The target was an HTH cro/C1-type domain-containing protein from Cyanobacteriota.

Target sequence: MGKAGQALKQVLEEYGISQYSLSVAMDVERNNVHRWVNEKRDPTAETVVEIVRALKKLNPEASKAFVQIYLGDEQ

Starting antibody Fv, numbered sequentially along each chain: VH: QVQLQQSGAELARPGASVKLSCKASGYLSTVHLMQWLKQRPGQGLEWIGAILPDKGKAKFTQKFKDKATLTADKSSTTAYMQLSSLASEDSAVYYCARQELPGSERLYWGQGTTLTVSS VL: QAVVTQESALTTSPGETVTLTCRSSTGAVAELYVVNWVQEKPDHLFTGLIGGNGSRIPGVPARFSGSLIGDKAALIITGAQTEDEAIYFCALGHGYPLVFGGGTKLTVL

Predicted complex (target, then binder):
């Protein structure tokens, strides 16, 4: 599980956002979200932007948490 | 609570088109999936397609991709389904169903719109 | 394309607990599916019962609950009543399209 996948898994669990809801909000196959959160295959940088945008619409606090977890140590 | 109000019954001739509406009210989420279903007498539910108004994206089963067009207004409170080239097999009750996201992913149903296609 | 399978018919008696099941041909219903349960009463009256996380839709009687049993989804009616005689559909979302089972006709005698 890559760093973006780990952050996503944590945020989805913490904020009660299902992988289904994220996949619908992003208009991607549910298996793509499953791969990110359960496999060692991170989303691309462009896909990370789409994840942040979808999370912001589903729950703005989840979006902030994702960015902080994923990138916060790099600031 | 979400409530869905569908437009009234329609009577149409073969070859015509009809536009059905589905208006949502209540406490609405910012992201939802609006789905459309068909039920002919004595038959189960048949999924037609869905629209994600946030992205303006619609998907259909193969059977309906040339029959149905899905749109939604900019506020995303009203969704529309246009059925074209009507035939007798299009006579059915049509339902909209709104799936709220995130959270419980609850499915709220409209009351149905009866379409009768007759010569 | 997934096939969603439900019992075609079940019979119960008032006061009994009855379990309706829902299975997907593509695998276990659990983590990958959003499960909705819907009741159809005469004159094509469709009412949502259970949402994707197993919660009841507001206004639905407490005797209705959703659960996961093994690789299937289940609708449990604890203390069935005569007005529960209806057709019950499960709808499985894996993305879209949302796939409906054929429905279970519940008779309460």
């Amino acid at each position: 599980m890559g760093k973006a996948g780990q952050a996503l898994k944590q945020v989805l669990e913490e904020y009660g956002i299902s992988q289904y809801s994220l996949s619908v909000a992003m208009d991607v196959e549910r298996n793509n979200v499953h791969r990110w959160v359960n496999e060692k295959r991170d989303p691309t940088a462009e896909t990370v932007v789409e994840i942040v945008r979808a999370l912001k619409k589903l729950n703005p606090e989840a979006s902030k948490a994702f960015v902080q977890i994923y990138l916060g140590d790099e600031q | 609570q979400v409530q869905l109000q569908q437009s009234g019954a329609e009577l149409a001739r073969p070859g015509a088109s009809v536009k059905l509406s589905c208006k949502a009210s209540g406490y609405l989420s910012t992201v939802h999936l609006m789905q459309w279903l068909k039920q002919r007498p004595g038959q189960g539910l048949e999924w037609i397609g869905a629209i994600l108004p946030d992205k303006g994206k619609a998907k259909f089963t193969q059977k309906f991709k040339d029959k149905a067009t899905l749109t939604a207004d900019k506020s995303s409170t009203t969704a529309y389904m246009q059925l074209s080239s009507l035939a007798s097999e299009d006579s059915a009750v049509y339902y909209c169903a709104r799936q709220e996201l995130p959270g419980s992913e609850r499915l709220y149903w409209g009351q149905g719109t009866t379409l009768t296609v007759s010569s | 394309q997934a096939v969603v399978t439900q019992e075609s018919a079940l019979t119960t008696s008032p006061g009994e607990t009855v379990t309706l099941t829902c299975r997907s041909s593509t695998g276990a219903v659990a983590e990958l599916y959003v499960v909705n349960w819907v009741q159809e009463k005469p004159d094509h009256l469709f009412t949502g019962l259970i949402g994707g996380n197993g919660s009841r839709i507001p206004g639905v009687p407490a005797r209705f609950s959703g659960s996961l049993i093994g690789d299937k989804a289940a609708l449990i009616i604890t203390g069935a009543q005569t007005e529960d005689e209806a057709i019950y559909f499960c709808a499985l979302g894996h993305g879209y399209p949302l796939v409906f089972g054929g429905g279970t006709k519940l008779t309460v005698l």

All structures and effects on binding were computed rather than measured.

The first step was heavy K55->R + light G93->R. Heavy K55, in CDR-H2, lay against target M26, while light G93, in CDR-L3, only grazed target Y20. Predicted affinity was lower than for the starting Fv, which remained the working design. The variant could not be placed reliably on the target, so there were no contacts to explain the loss.

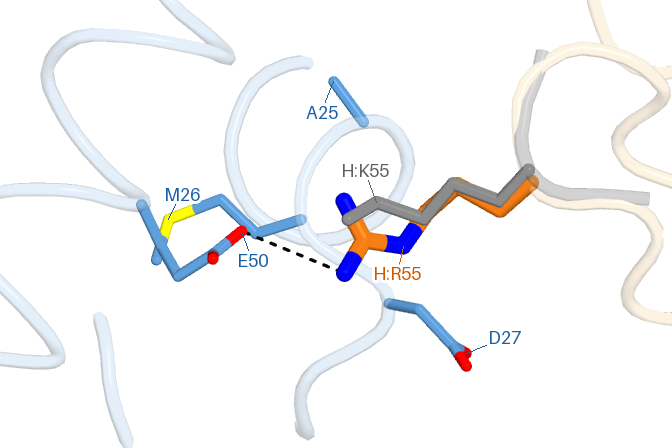
Heavy K55->R near target M26 and D27, with the old side chain gray, the new one orange and target residues blue. These views use one predicted model apiece and draw its polar contacts as dashes; only those that persist from model to model count as bonds in the text.

In heavy P102->T + light Y96->F, the CDR-H3 proline had rested on target I17 and L58, and the CDR-L3 tyrosine had brushed target D27. Modelled affinity stayed about level, and the pair was not kept. Heavy T102 held target L58 but lost I17, while light F96 met target V24, so a loss and a gain may have cancelled.

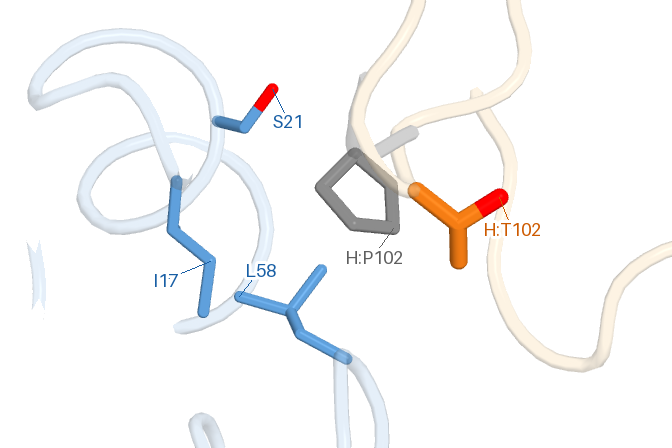
Heavy P102->T beside target I17, S21 and L58.

Light V34->N replaced a CDR-L1 valine that leaned on target Y20. This binder was predicted to outperform the working design and took its place. The asparagine still touched target Y20, and light L98 now reached it too, suggesting that the light chain fitted more closely around the ring.

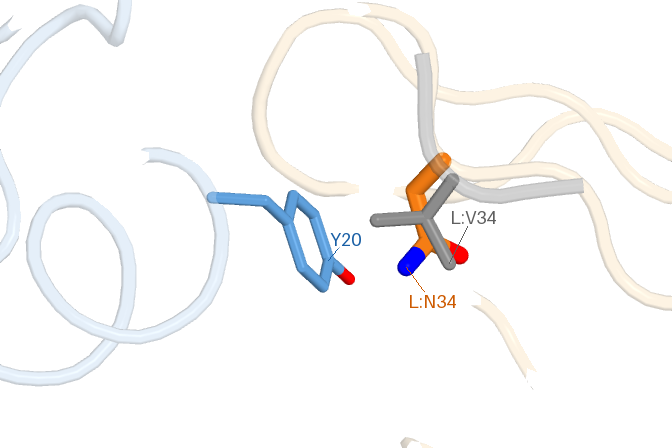
Light V34->N beside target Y20.

Heavy E105->F changed a CDR-H3 glutamate that hydrogen-bonded to target S18 and S21 and lay along Y20. Computed affinity appeared far lower than the working design's, and no dependable binding geometry emerged. A phenyl ring cannot stand in for a carboxylate opposite two serine hydroxyls, which probably contributed.

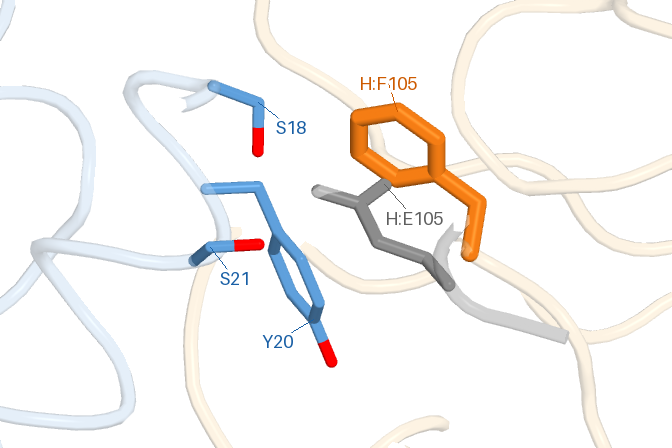
Heavy E105->F with target S18, Y20 and S21.

Heavy E105->L + light L32->R removed the same glutamate along with a CDR-L1 leucine that contacted target R30 and H34 and bonded to R30 through its backbone. Predicted affinity was far lower, with no trustworthy model of the complex. Losing the serine bonds or bringing a positive charge near target R30 could each have hurt in this background.

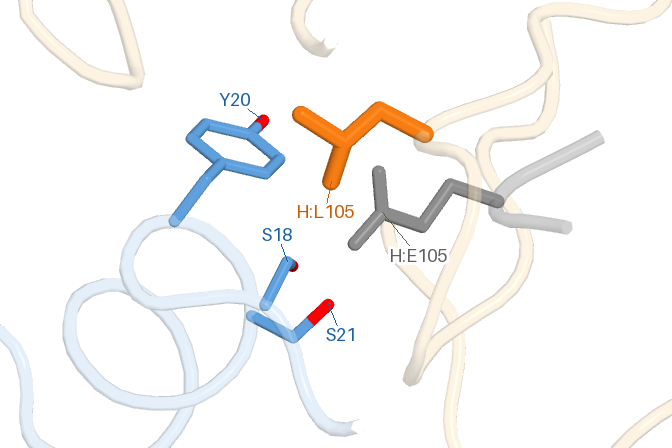
Heavy E105->L with target S18, Y20 and S21.

The next step was heavy L101->Y + light G93->F. The CDR-H3 leucine sat on target S21 and V24, whereas the glycine had no consistent partner. Expected affinity fell steeply, and the binding mode became uncertain. Two added aromatic rings may have crowded the interface, though their effects could not be separated.

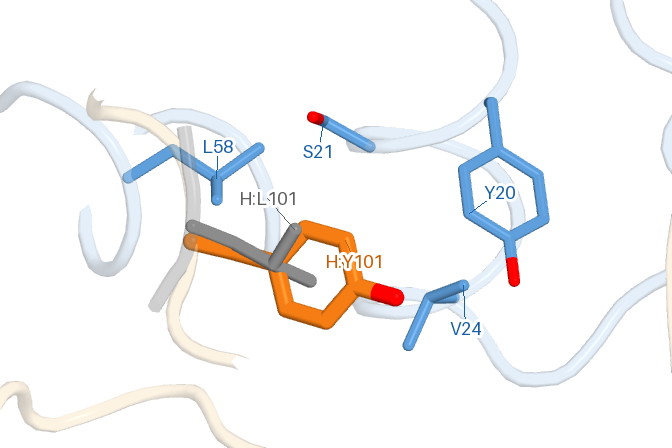
Heavy L101->Y among target Y20, S21, V24 and L58.

Heavy V31->L enlarged a CDR-H1 residue nestled against target A25, K57 and L58. The binder was predicted to underperform the working design. Leucine kept target A25 and L58 but lost K57, and light L98 left target Y20, as though the extra bulk had shifted the Fv.

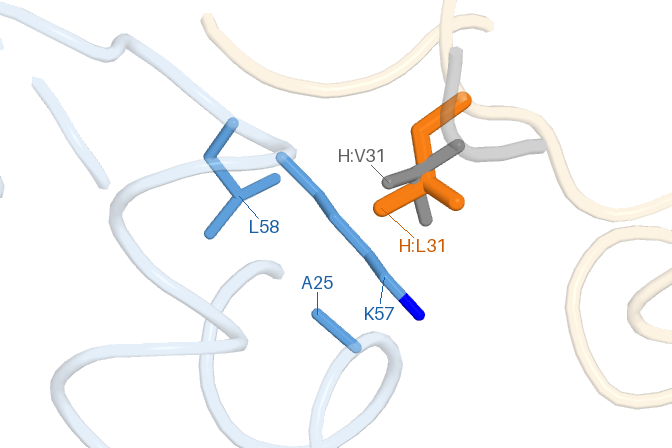
Heavy V31->L against target A25, K57 and L58.

Heavy E105->L + light L32->R + light H94->R revisited the glutamate at target S18, Y20 and S21 and the leucine at target R30 and H34, and also changed a CDR-L3 histidine that skimmed R30. Modelled affinity seemed far lower, and no convincing complex formed. The added arginine did not rescue the earlier pair, perhaps because it put still more positive charge near target R30.

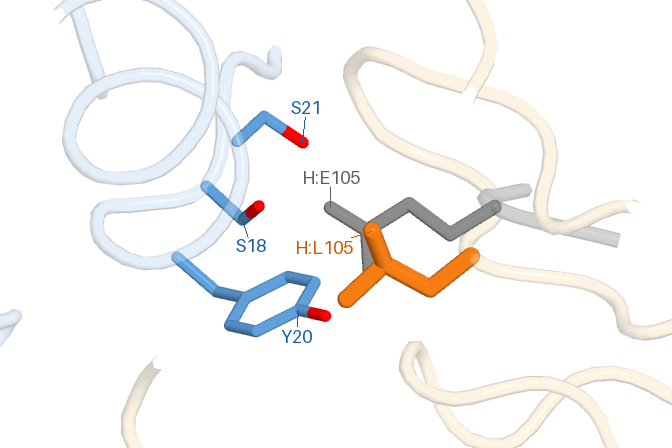
Heavy E105->L near target S18, Y20 and S21.

Heavy V31->M put a longer, flexible side chain where valine met target A25, K57 and L58. Predicted affinity was lower than the working design's. Methionine retained those neighbours, and heavy K59 gained a salt bridge to target D27, but light L98 again came off target Y20. As with leucine, a larger residue here may have disturbed the fit elsewhere.

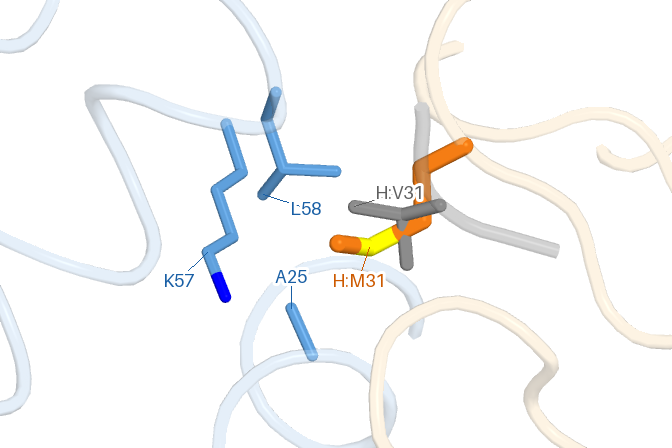
Heavy V31->M against target A25, K57 and L58.

Heavy V31->E + heavy E105->P + light Y33->F altered that same valine, the glutamate bonded to the target serines, and a CDR-L1 tyrosine at the fringe of target R30. Computed affinity dropped sharply, leaving no reliable structure. A charge beside target A25 and L58, or a proline constraining CDR-H3, was a plausible cause.

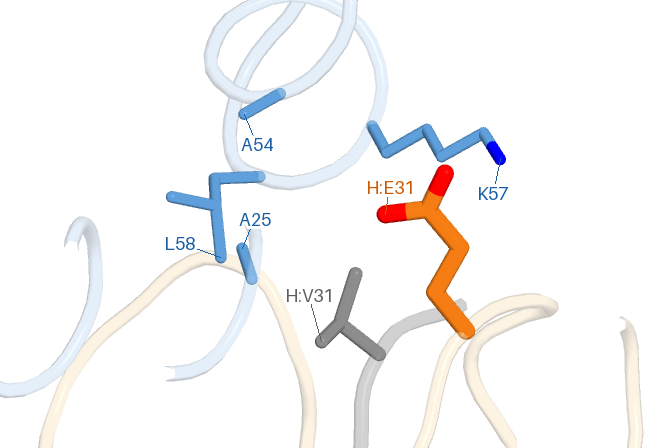
Heavy V31->E, laid onto the earlier design's pose, near target A25, A54, K57 and L58.

Heavy P102->V exchanged only the proline that covered target I17 and L58. The binder was expected to underperform the working design. Like threonine, valine kept target L58 and lost I17. Light L98 also lost target Y20, and new contacts from heavy L33 and L101 did not compensate. The proline ring probably helped shape this loop.

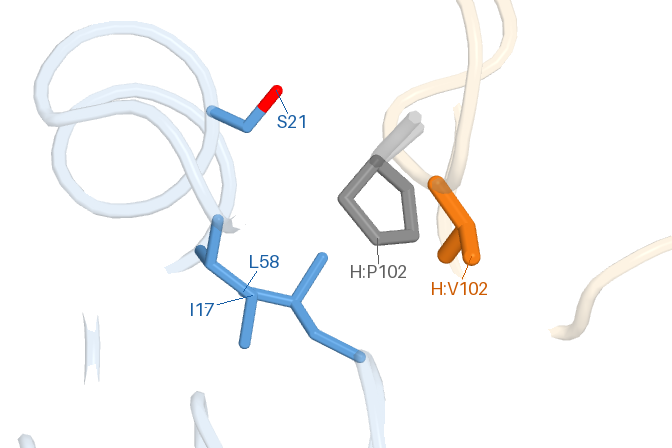
Heavy P102->V beside target I17, S21 and L58.

Light Y96->F + light P97->Q changed adjacent CDR-L3 residues: the tyrosine by now rested on target V24, and the proline made no lasting contact. Predicted affinity appeared far higher, and this became the working design. Light F96 stayed on target V24 and light Q97 had no steady partner, so the gains lay elsewhere. The light G95 backbone bonded to target Y20, heavy L33 met target V24, and heavy K59 paired with target D27, although light L32 and L98 lost packing. The loop may have settled differently, but neither replacement was tested alone.

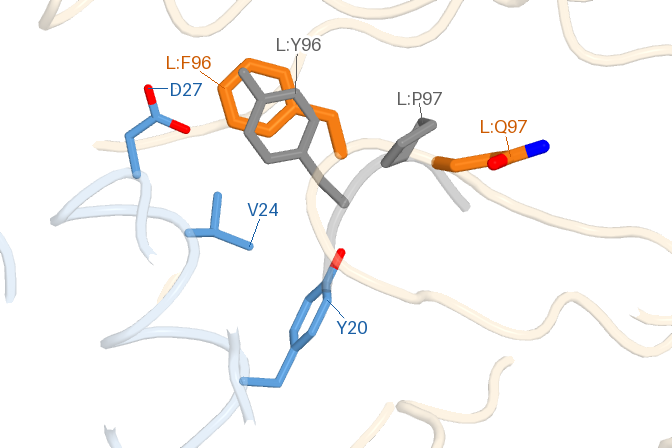
Light Y96->F + light P97->Q near target Y20, V24 and D27.

Light N34->T + light G95->S involved two neighbours of target Y20, the first touching it and the second bonding through its backbone. Modelled affinity was similar, and the working design stood. Both interactions survived, presumably because threonine is close to asparagine in size and a backbone bond needs no particular side chain.

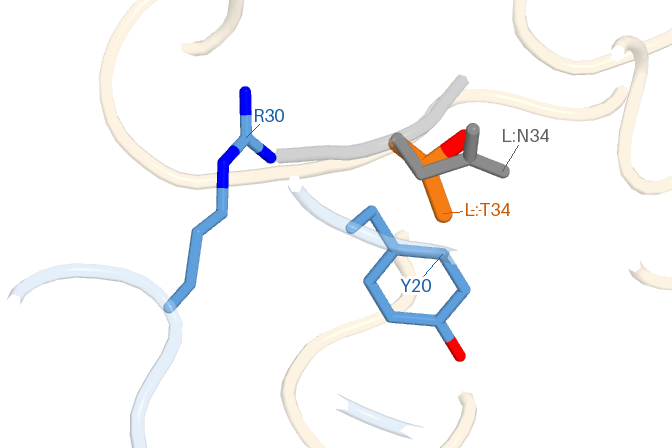
Light N34->T with target Y20 and R30.

In heavy V31->E + light Y33->I + light F96->L, the valine had touched target K57 and L58, the tyrosine backbone had bonded to target R30, and the phenylalanine had covered target V24. Predicted affinity fell a long way, with no well-defined complex. Both variants carrying heavy E31 had now fared badly, though always alongside other replacements.

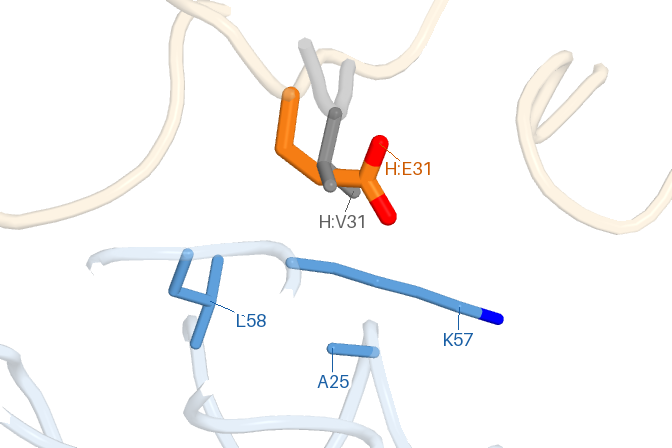
Heavy V31->E near target A25, K57 and L58.

Light G93->A added a methyl group where glycine scarcely reached target Y20. The binder was predicted to perform like the working design and was not adopted. Alanine did settle against the ring, but that small contact apparently added little by itself.

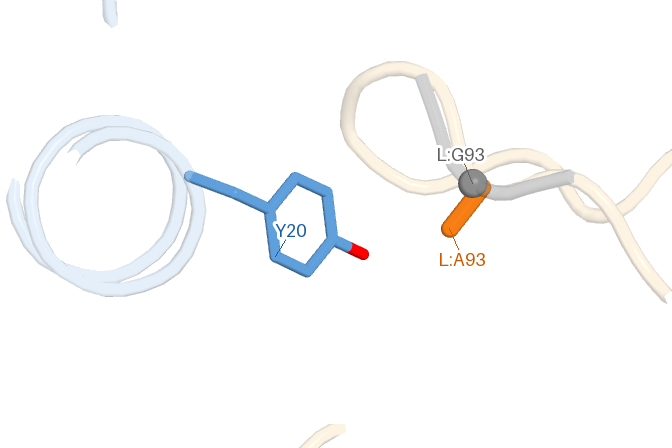
Light G93->A beside target Y20.

Heavy L101->D + heavy G103->A replaced the leucine on target S21 and V24 and a CDR-H3 glycine that shared a main-chain hydrogen bond with target G16. Computed affinity seemed far lower. Aspartate bonded to target S21 but gave up V24, alanine lost target G16, and heavy T30 lost its bond to the target K57 backbone. A new polar contact was probably a poor exchange for nonpolar packing and those backbone bonds.

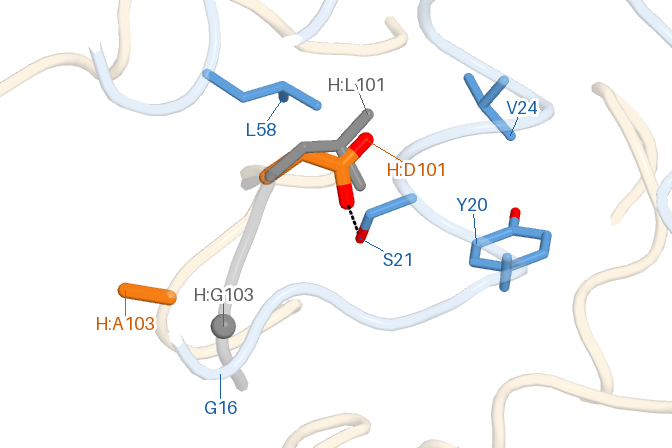
Heavy L101->D + heavy G103->A with target G16, S21 and V24.

Light F96->R put a charged side chain in place of the ring on target V24. Predicted affinity was far lower than the working design's. Yet arginine bonded to the target V24 backbone and formed a salt bridge with D27, and light H94 bonded to target E29. These exposed polar contacts likely could not repay the packing lost on target V24 and between heavy K55 and target M26.

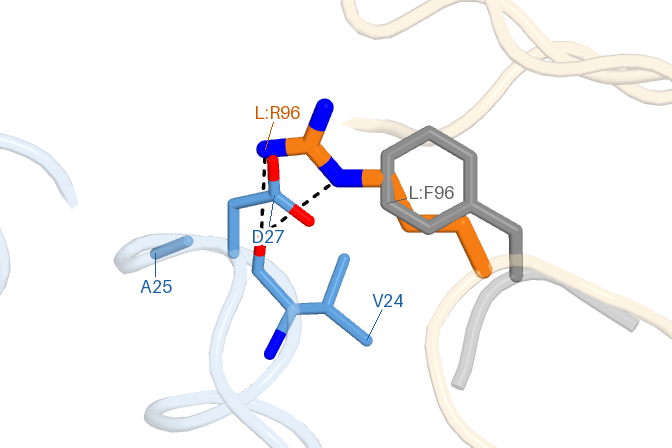
Light F96->R near target V24, A25 and D27.

Heavy E105->L + light L32->R + light G93->A combined replacements seen earlier. The glutamate still bonded to target S18 and S21 and touched Y20, while the leucine now only brushed target R30 and the glycine grazed target Y20. Modelled affinity rose, and the variant became the working design. Heavy L105 gave up the serine bonds but lay against target Y20, as did light A93, and light R32 remained marginal. Heavy L101 gained target A25 and traded packing on S21 for a backbone bond, heavy K57 met target D27, and heavy P102 lost target I17.

The first two replacements had twice been part of large predicted losses, and the alanine alone had been neutral. Possibly the altered CDR-L3 now held target Y20 well enough to spare the serine bonds, while light L32 had little contact left to lose.

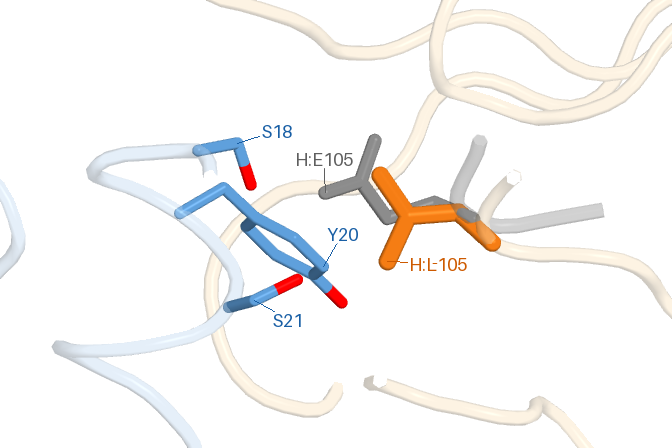
Heavy E105->L beside target S18, Y20 and S21.

That design was the best overall, predicted to bind far better than the start and with a confidently modelled interface. It carried heavy E105->L + light L32->R + light V34->N + light G93->A + light Y96->F + light P97->Q.

Final sequence: VH: QVQLQQSGAELARPGASVKLSCKASGYLSTVHLMQWLKQRPGQGLEWIGAILPDKGKAKFTQKFKDKATLTADKSSTTAYMQLSSLASEDSAVYYCARQELPGSLRLYWGQGTTLTVSS VL: QAVVTQESALTTSPGETVTLTCRSSTGAVAERYNVNWVQEKPDHLFTGLIGGNGSRIPGVPARFSGSLIGDKAALIITGAQTEDEAIYFCALAHGFQLVFGGGTKLTVL

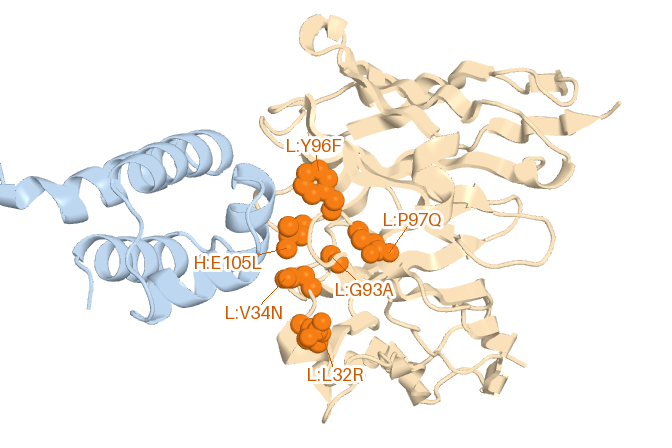
The whole final complex, with the target pale blue, the binder pale orange and side chains that differ from the start as orange spheres.

The predictions favored a binder that surrounded target Y20 and covered target V24. Around Y20, that meant compact side chains at light 34 and 93, hydrogen bonds from heavy Q99 and the light G95 backbone, and either glutamate at heavy 105 or, only with the altered CDR-L3, leucine. Light N34 also ended up bonded to target R30. Target V24 suited nonpolar partners at heavy L33, heavy L101 and light F96, the last paired with light Q97. Target K57 and L58 were best served by a small valine at heavy 31 and proline at heavy 102, with heavy T30 bonding to the target backbone. Complementary charges completed the site, heavy D54 facing target K57 and heavy K59 facing target D27.

The predictions disfavored larger residues at heavy 31, charges in place of the packing on target V24 and, on the weaker evidence of combined replacements, bulky side chains at light 93 or heavy 101.